# Mutating a nanobody against a DUF2007 protein

The target is a DUF2007 domain-containing protein from Bacteroidota: MTLEPDLTKIFTGRDVLVHILKDELETVGIGAMIRDDFYSGALAGFGGTPNIVDLFVLTEDHSKAEEIVNDFIERNLE

The starting nanobody is: QVQLVESGGSLVQPGGSLRLSCAASGRISSRVSLGWFRQAPGKEREFVAAIKLSDGSTNYADSAKGRFTLSRDNTKNTVYLQMNSLKPDDTAVYYCAAIYDLKVGGITDYSIYWGQGTQVTVSS

Predicted starting complex, target first:
């Protein structure tokens, strides 16, 4: 059972995207951590076997990080 | 941010049927896919089925084809997973998911948001 590193998952996606978003968060002073997850078969139905990872921030940064993540998604939506 | 609430998980006998519901609210684009993933104990989370809101196209994992049907209620941003001929191997936590198609610097990718999950148990 995890004792309280007060982390919140803010984004899940391909490792390339996650690294781009991590850099954006750190540019504004928000620390972010990447964790590999067990999603290896999760997106087989969308073609290919992408590297899916999770991005975490401190829970105290959640609101600010969420806005940055939402803006990232909106400006890059197909 | 999108919010997803799953319901309908239950205990059911082999050969039985169950309908899962997922209500989506908050920031929802018509360019999103809504669907279902599942995770059995000790296994990786896996794709089950998804429907693209913009055109209604569906995609099913091989394990779901012929037994599961995904549908939507256009008026409520709600998707349903009708599961028939259930087998013990279908026992899992089922997660509703919102899948966003992204293009960043010419690279096509996606992001996924998950609900909290609903337990489906198929046991005699």
């Amino acid at each position: 059972m995890t004792l309280e590193p007060d982390l919140t998952k803010i984004f899940t996606g391909r490792d390339v995207l996650v690294h781009i978003l991590k850099d954006e968060l750190e540019t504004v002073g928000i620390g972010a951590m990447i964790r590999d997850d067990f999603y290896s078969g999760a997106l087989a139905g969308f073609g290919g076997t992408p590297n899916i990872v999770d991005l975490f921030v401190l829970t105290e940064d959640h609101s600010k990080a969420e806005e940055i993540v939402n803006d990232f998604i909106e400006r890059n939506l197909e | 941010q999108v919010q997803l609430v799953e319901s309908g998980g239950s205990l059911v006998q082999p050969g039985g049927s169950l309908r899962l519901s997922c209500a989506a609210s908050g920031r929802i684009s018509s360019r999103v896919s809504l669907g279902w993933f599942r995770q059995a104990p000790g296994k990786e989370r896996e794709f089950v089925a998804a429907i693209k809101l913009s055109d209604g196209s569906t995609n099913y994992a091989d394990s779901a084809k012929g037994r599961f049907t995904l549908s939507r209620d256009n008026t409520k941003n709600t998707v349903y997973l009708q599961m028939n001929s259930l087998k013990p191997d279908d026992t899992a936590v089922y997660y509703c998911a919102a899948i966003y198609d992204l293009k960043v610097g010419g690279i096509t990718d996606y992001s996924i948001y998950w609900g909290q999950g609903t337990q489906v148990t198929v046991s005699s």

The target site combines a strand (Lys9 to Arg14), helical surfaces bearing Leu17, Phe72 and Ile73, a loop carrying Leu43 and Phe46, and the tail, Leu77 and Glu78.

All structures and binding outcomes here come from a model, and none has been measured. Numbering is sequential along each chain, and each trial is compared with the parent sequence, the best design so far.

## Trial 1: Tyr110Phe

This mutation removes a hydroxyl from the binder's CDR3. The starting design cannot be placed reliably on the target, so its contacts are unknown. The change is predicted to be harmless but brings no gain, and the parent sequence stays.

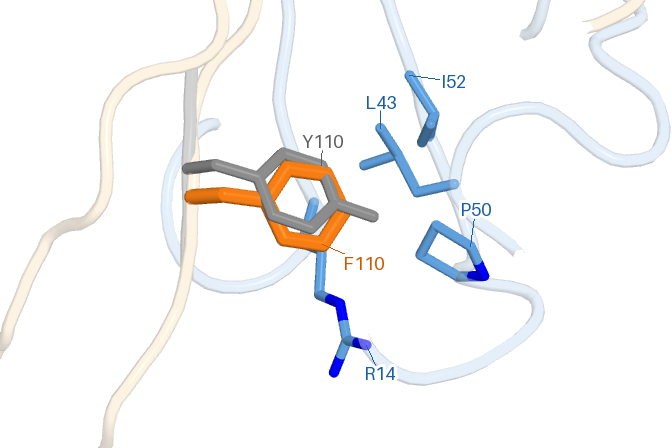
Tyr110Phe, with the old side chain gray, the new one orange, and target Arg14, Leu43, Pro50 and Ile52 blue. These views use one predicted model apiece and draw its polar contacts as dashes; some don't hold up in repeat predictions, and the text doesn't count them.

## Trial 2: Arg31Gly, Lys103Arg

CDR1 loses a long, charged side chain, while CDR3 exchanges one cation for another. The pair is predicted to be harmful. Neither design has a dependable pose from which to read a cause.

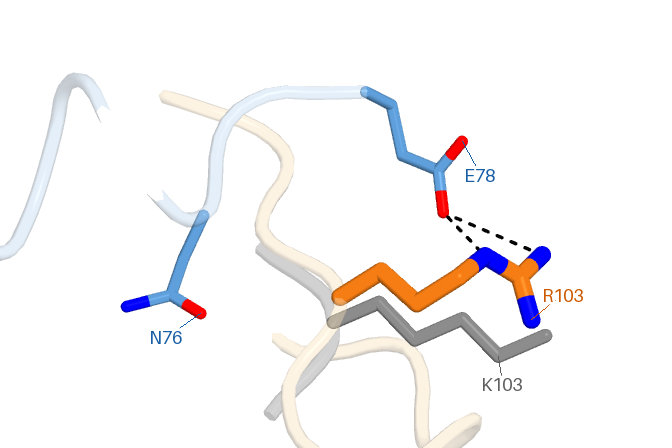
Lys103Arg with target Asn76 and Glu78.

## Trial 3: Arg31Met, Asp109Thr

A positive charge leaves CDR1 and a negative one leaves CDR3. The predicted effect is roughly neutral, the pose remains uncertain, and neither mutation is kept.

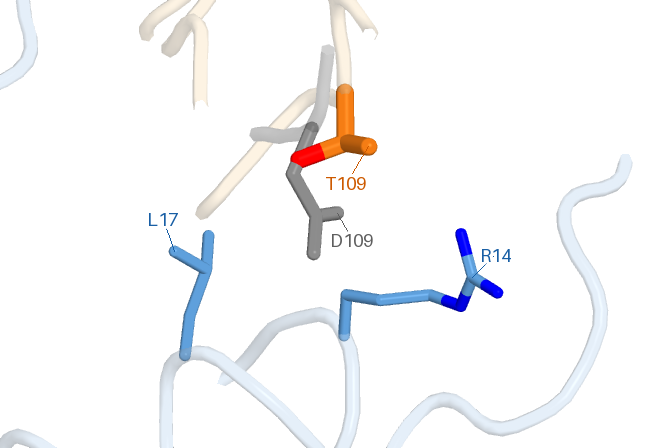
Asp109Thr with target Arg14 and Leu17.

## Trial 4: Tyr100Asn, Asp109Gly, Tyr110Arg, Ser111Arg

CDR3 gives up two aromatic rings and an acid and gains two arginines. This more cationic loop is predicted to be harmful, with no trustworthy contacts to explain why.

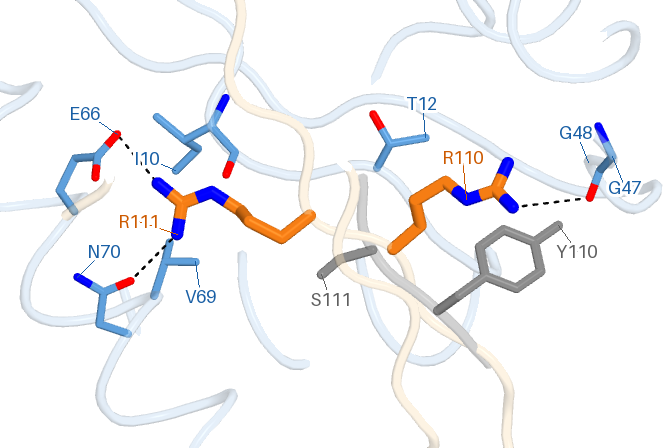
Tyr110Arg and Ser111Arg with target residues including Thr12, Gly47 and Glu66.

## Trial 5: Leu102Val

A CDR3 leucine becomes shorter and beta-branched. Conservative as it is, the mutation is predicted to be harmful. Leucine's reach or shape may matter, though the placement is too uncertain to show how.

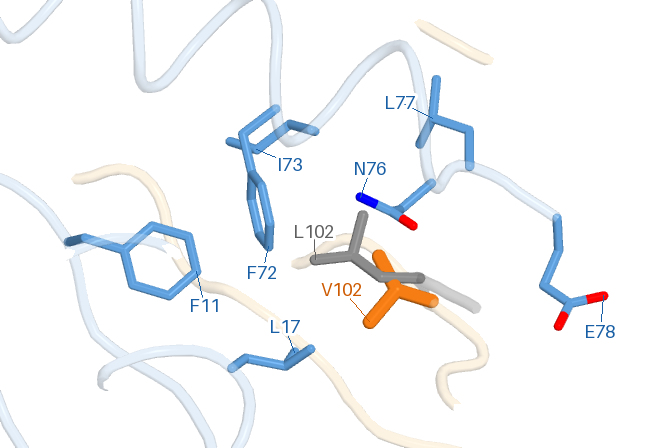
Leu102Val with target residues including Leu17, Phe72 and Ile73.

## Trial 6: Arg27Glu, Tyr100Thr, Val104Thr, Ser111Lys

A charge reverses in CDR1, and CDR3 becomes more polar. Together these are predicted to be harmful. The binder still lacks a clear pose, and no single mutation can be blamed.

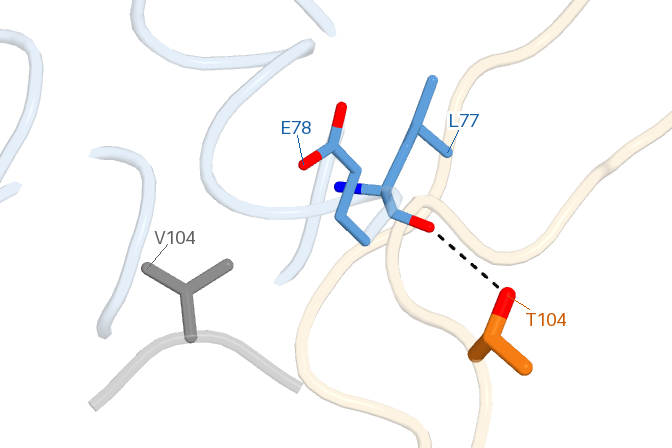
Val104Thr with target Leu77 and Glu78, the old binder superimposed on the new pose.

## Trial 7: Asp55Gly, Tyr110Phe

The CDR3 phenylalanine returns, now with an acid removed from CDR2. The combination is predicted to be harmless, no more. The pose stays unresolved and the parent sequence stands.

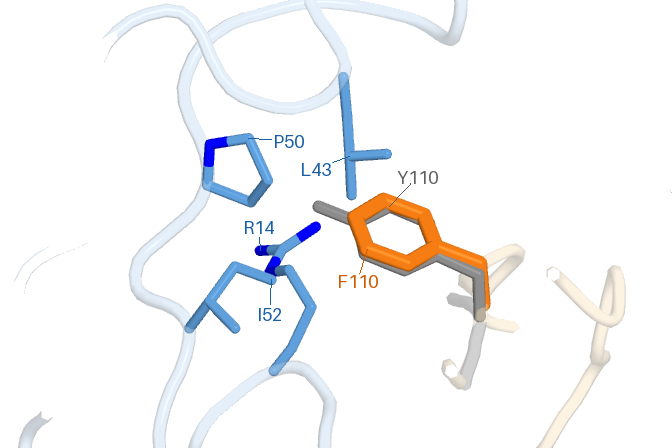
Tyr110Phe with target Arg14, Leu43, Pro50 and Ile52.

## Trial 8: Val104Thr, Tyr110Val

In CDR3, a hydroxyl replaces a methyl and a ring gives way to a small branched side chain. The prediction is harmful. Lost hydrophobic surface could be responsible, but there is no reliable pose to check.

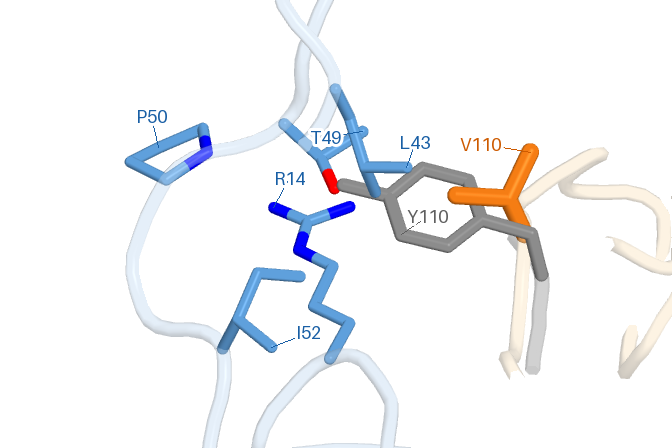
Tyr110Val with target residues including Arg14, Leu43 and Pro50.

## Trial 9: Asp109Glu

This CDR3 acid, its partners unknown, grows by one methylene. The mutation is predicted to be strongly helpful and enters the parent sequence.

The complex now has a defined pose, with binder Glu109 forming a salt bridge to target Arg14 and lying against Arg14, Val16 and Leu17. The extra carbon probably lets the carboxylate reach the arginine while covering nearby hydrophobic surface. If aspartate falls short, that would also fit its uneventful replacement in trial 3.

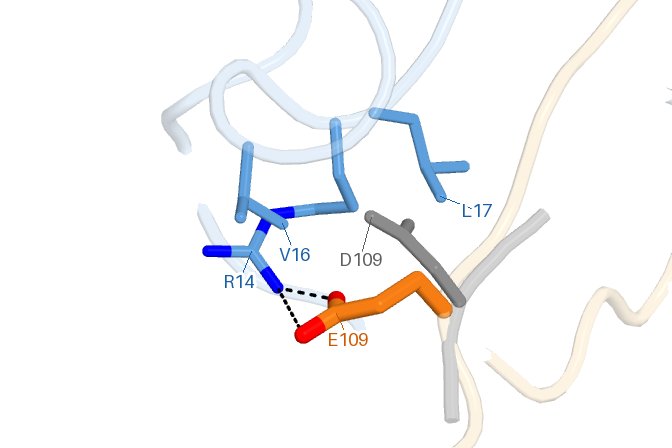
Asp109Glu with target Arg14, Val16 and Leu17.

## Trial 10: Arg31Trp, Tyr100Trp

Both binder residues meet the target's tail, Arg31 at Glu78 and Tyr100 at Leu77. Tryptophans here are predicted to be very harmful. The defined pose is lost, perhaps because one or both indoles are too bulky beside the tail.

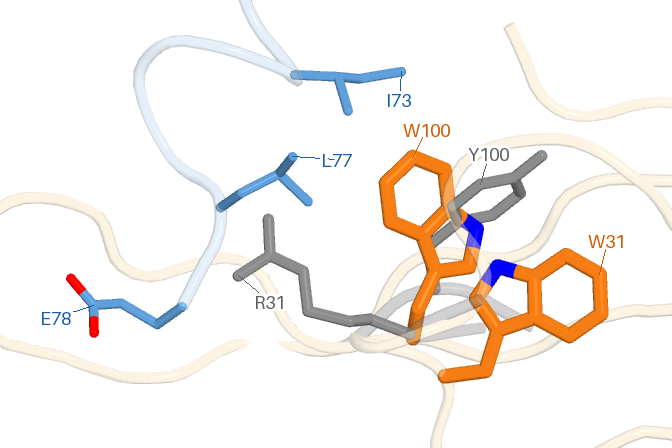
Tyr100Trp and Arg31Trp with target Ile73, Leu77 and Glu78.

## Trial 11: Ser33Trp, Lys103Arg, Tyr110Arg, Ser111Leu

Ser33 in CDR1 touches target Phe46. In CDR3, Lys103 touches Glu78 and Ser111 touches Phe11, while Lys103 and Tyr110 make main-chain hydrogen bonds to target Asn76 and Arg14, respectively. The set is predicted to be helpful and is carried forward.

Trp33 stays against Phe46, and Arg103 keeps the lysine's contacts while adding a salt bridge to Glu78. Arg110 trades the Arg14 bond for contact with target Phe46 and a hydrogen bond to the Gly47 backbone. Leu111 spans target Phe11, Leu17 and Ile73. Fuller hydrophobic coverage and charge pairing plausibly contribute, though the credit cannot be divided. Both arginine mutations appeared earlier in unfavorable sets, so a group's outcome need not describe each member.

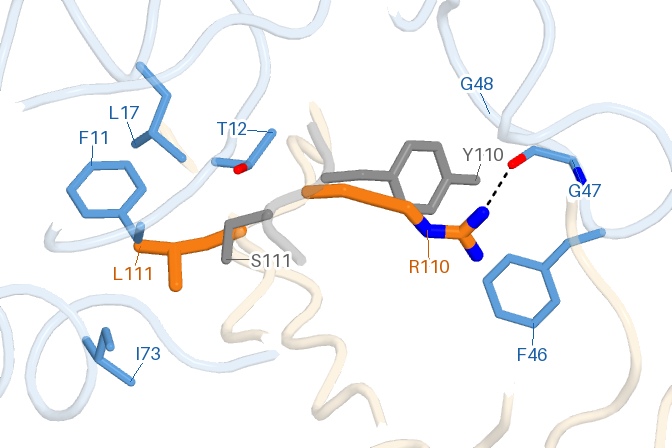
Tyr110Arg and Ser111Leu with target residues including Phe11, Leu17, Phe46 and Ile73.

## Trial 12: Asp101Pro, Ile107Arg

In CDR3, Asp101 shares a main-chain hydrogen bond with target Glu78, bringing like charges close, while Ile107 has no consistent partner. Predicted to be helpful as a pair, both mutations join the parent sequence.

Pro101 keeps the bond without the charge, so relief of repulsion is a reasonable guess. Arg107 sits near target Arg14, an unfavorable pairing that does not explain a gain. Elsewhere, binder Arg110 and Ile112 pick up Leu43, and Thr108 loses its hydrogen bond to Glu78.

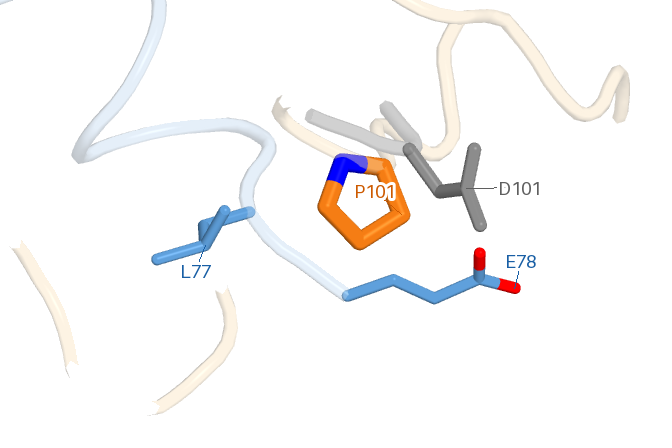
Asp101Pro with target Leu77 and Glu78.

## Trial 13: Tyr100Arg, Leu102Gln

Binder Tyr100 rests on target Ile73 and Leu77, and Leu102 nestles among Leu17, Phe72, Ile73, Asn76 and Leu77. The replacements are predicted to be severely harmful. No reliable pose survives, probably because this largely hydrophobic patch cannot repay the cost of stripping water from polar groups.

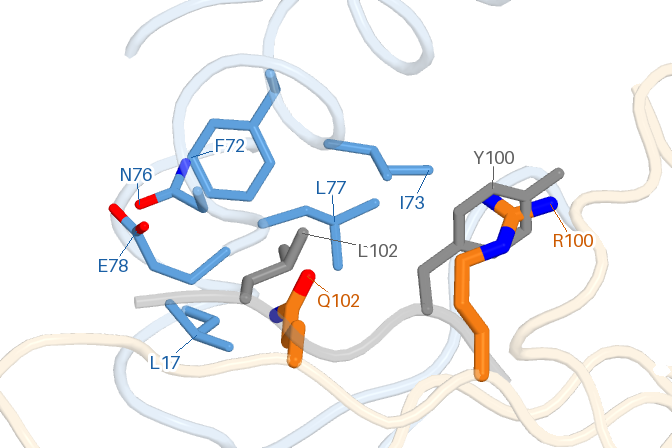
Leu102Gln and Tyr100Arg with target residues including Phe72, Ile73 and Leu77.

## Trial 14: Thr108Ser, Leu111Phe

In CDR3, Thr108 only grazes target Glu78, while Leu111 lies against Phe11 and Ile73. This pair is predicted to be very harmful. Both new residues keep those partners, but binder Leu102 loses Leu17 and Phe72. The larger ring might displace the loop, or the serine might loosen it.

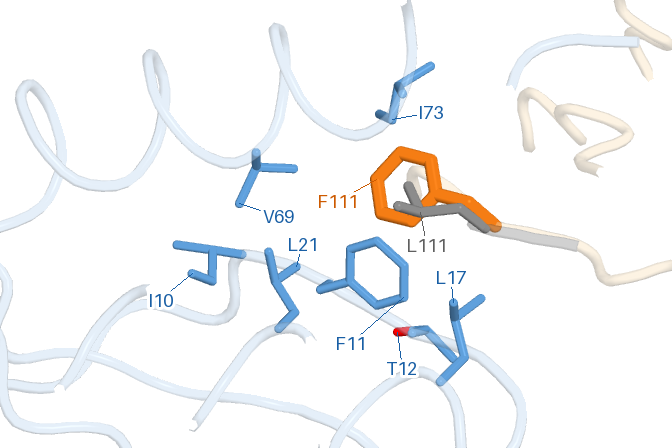
Leu111Phe with target residues including Phe11, Leu17 and Ile73.

## Trial 15: Glu109Arg

Binder Glu109 pairs with target Arg14 and touches Leu17. Reversing its charge is predicted to be harmful. Arg109 contacts Arg14 and Val16, but like charges replace the salt bridge. Alongside trial 9, this suggests that both length and negative charge count.

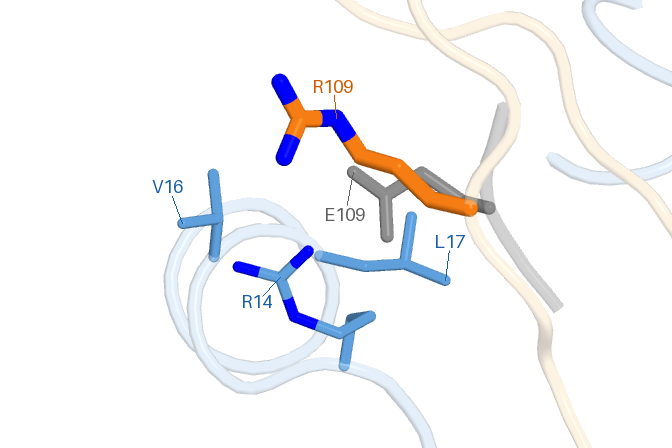
Glu109Arg with target Arg14, Val16 and Leu17.

## Trial 16: Arg31Gln, Leu102Arg, Leu111Lys, Ile112Val

Binder Arg31 hydrogen-bonds to the backbone of target Leu77, and both leucines cover the patch around Ile73. Ile112 pairs its backbone with target Thr12 and touches Leu43. The prediction is strongly harmful, and the pose becomes indeterminate. Charges on the hydrophobic patch are the likeliest cause, although the other mutations may contribute.

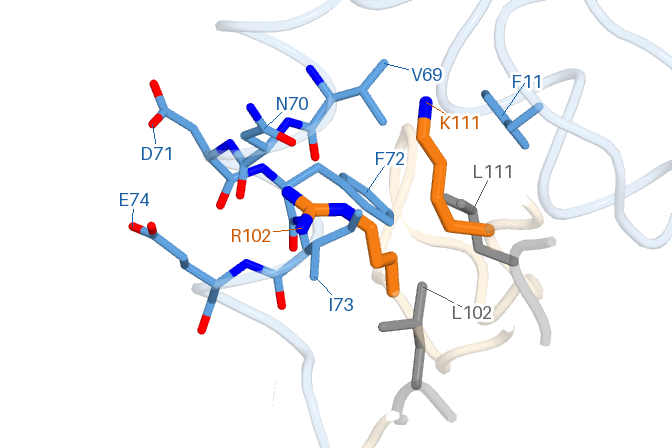
Leu102Arg and Leu111Lys, superimposed on the earlier design's pose, with target residues including Phe11, Phe72 and Ile73.

## Trial 17: Thr108Ser

Binder Thr108, in marginal contact with target Glu78, loses a methyl group. This alone is predicted to be very harmful. Ser108 still grazes Glu78, but the pose shifts, separating binder Gln1, Trp33 and Phe37 from target Glu66, Phe46 and Leu43, respectively.

The local contact does not explain this, and threonine's branching may instead hold CDR3 in shape. The serine could therefore account for trial 14, leaving the effect of Leu111Phe unresolved.

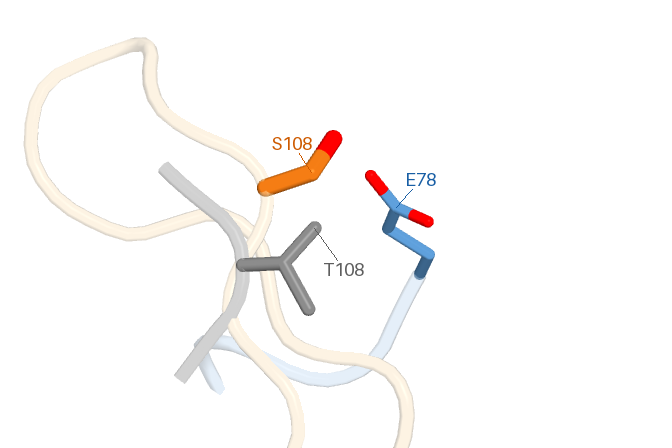
Thr108Ser with target Glu78.

## The best design

The design from trial 12 is the best overall: QVQLVESGGSLVQPGGSLRLSCAASGRISSRVWLGWFRQAPGKEREFVAAIKLSDGSTNYADSAKGRFTLSRDNTKNTVYLQMNSLKPDDTAVYYCAAIYPLRVGGRTERLIYWGQGTQVTVSS

It carries Ser33Trp, Asp101Pro, Lys103Arg, Ile107Arg, Asp109Glu, Tyr110Arg and Ser111Leu. Its interface is confidently modelled, and it is predicted to bind far better than the starting nanobody.

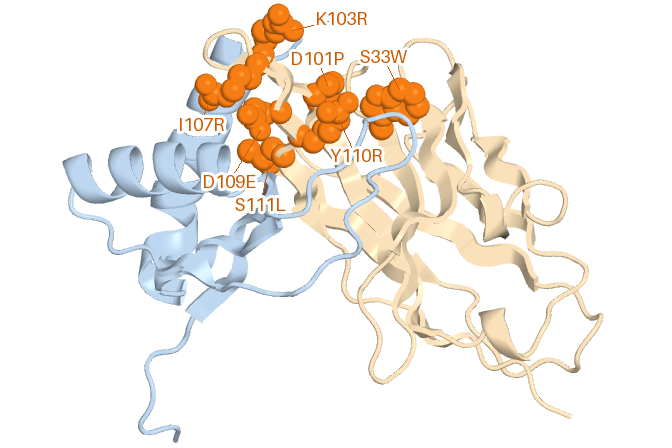
The final complex, with the target pale blue, the binder pale orange and the mutated side chains as orange spheres.

## What this target wants

The predictions favor an interface led by CDR3, with the clearest evidence for glutamate at binder position 109, opposite target Arg14. They also favor hydrophobic side chains, here Tyr100, Leu102 and Leu111, over the target patch formed by Phe11, Leu17, Phe72, Ile73 and Leu77.

With support only from grouped mutations, they favor uncharged Pro101 and cationic Arg103 beside target Glu78, and Trp33 and Arg110 against Phe46. Main-chain hydrogen bonds to target Thr12, Asn76 and Glu78 tie the modelled loop down.

In the binder, the predictions argue against a short acid or a cation at 109, valine at 102, polar or charged groups over the hydrophobic patch, and paired tryptophans at 31 and 100. They also favor keeping Thr108, however little of the target it touches.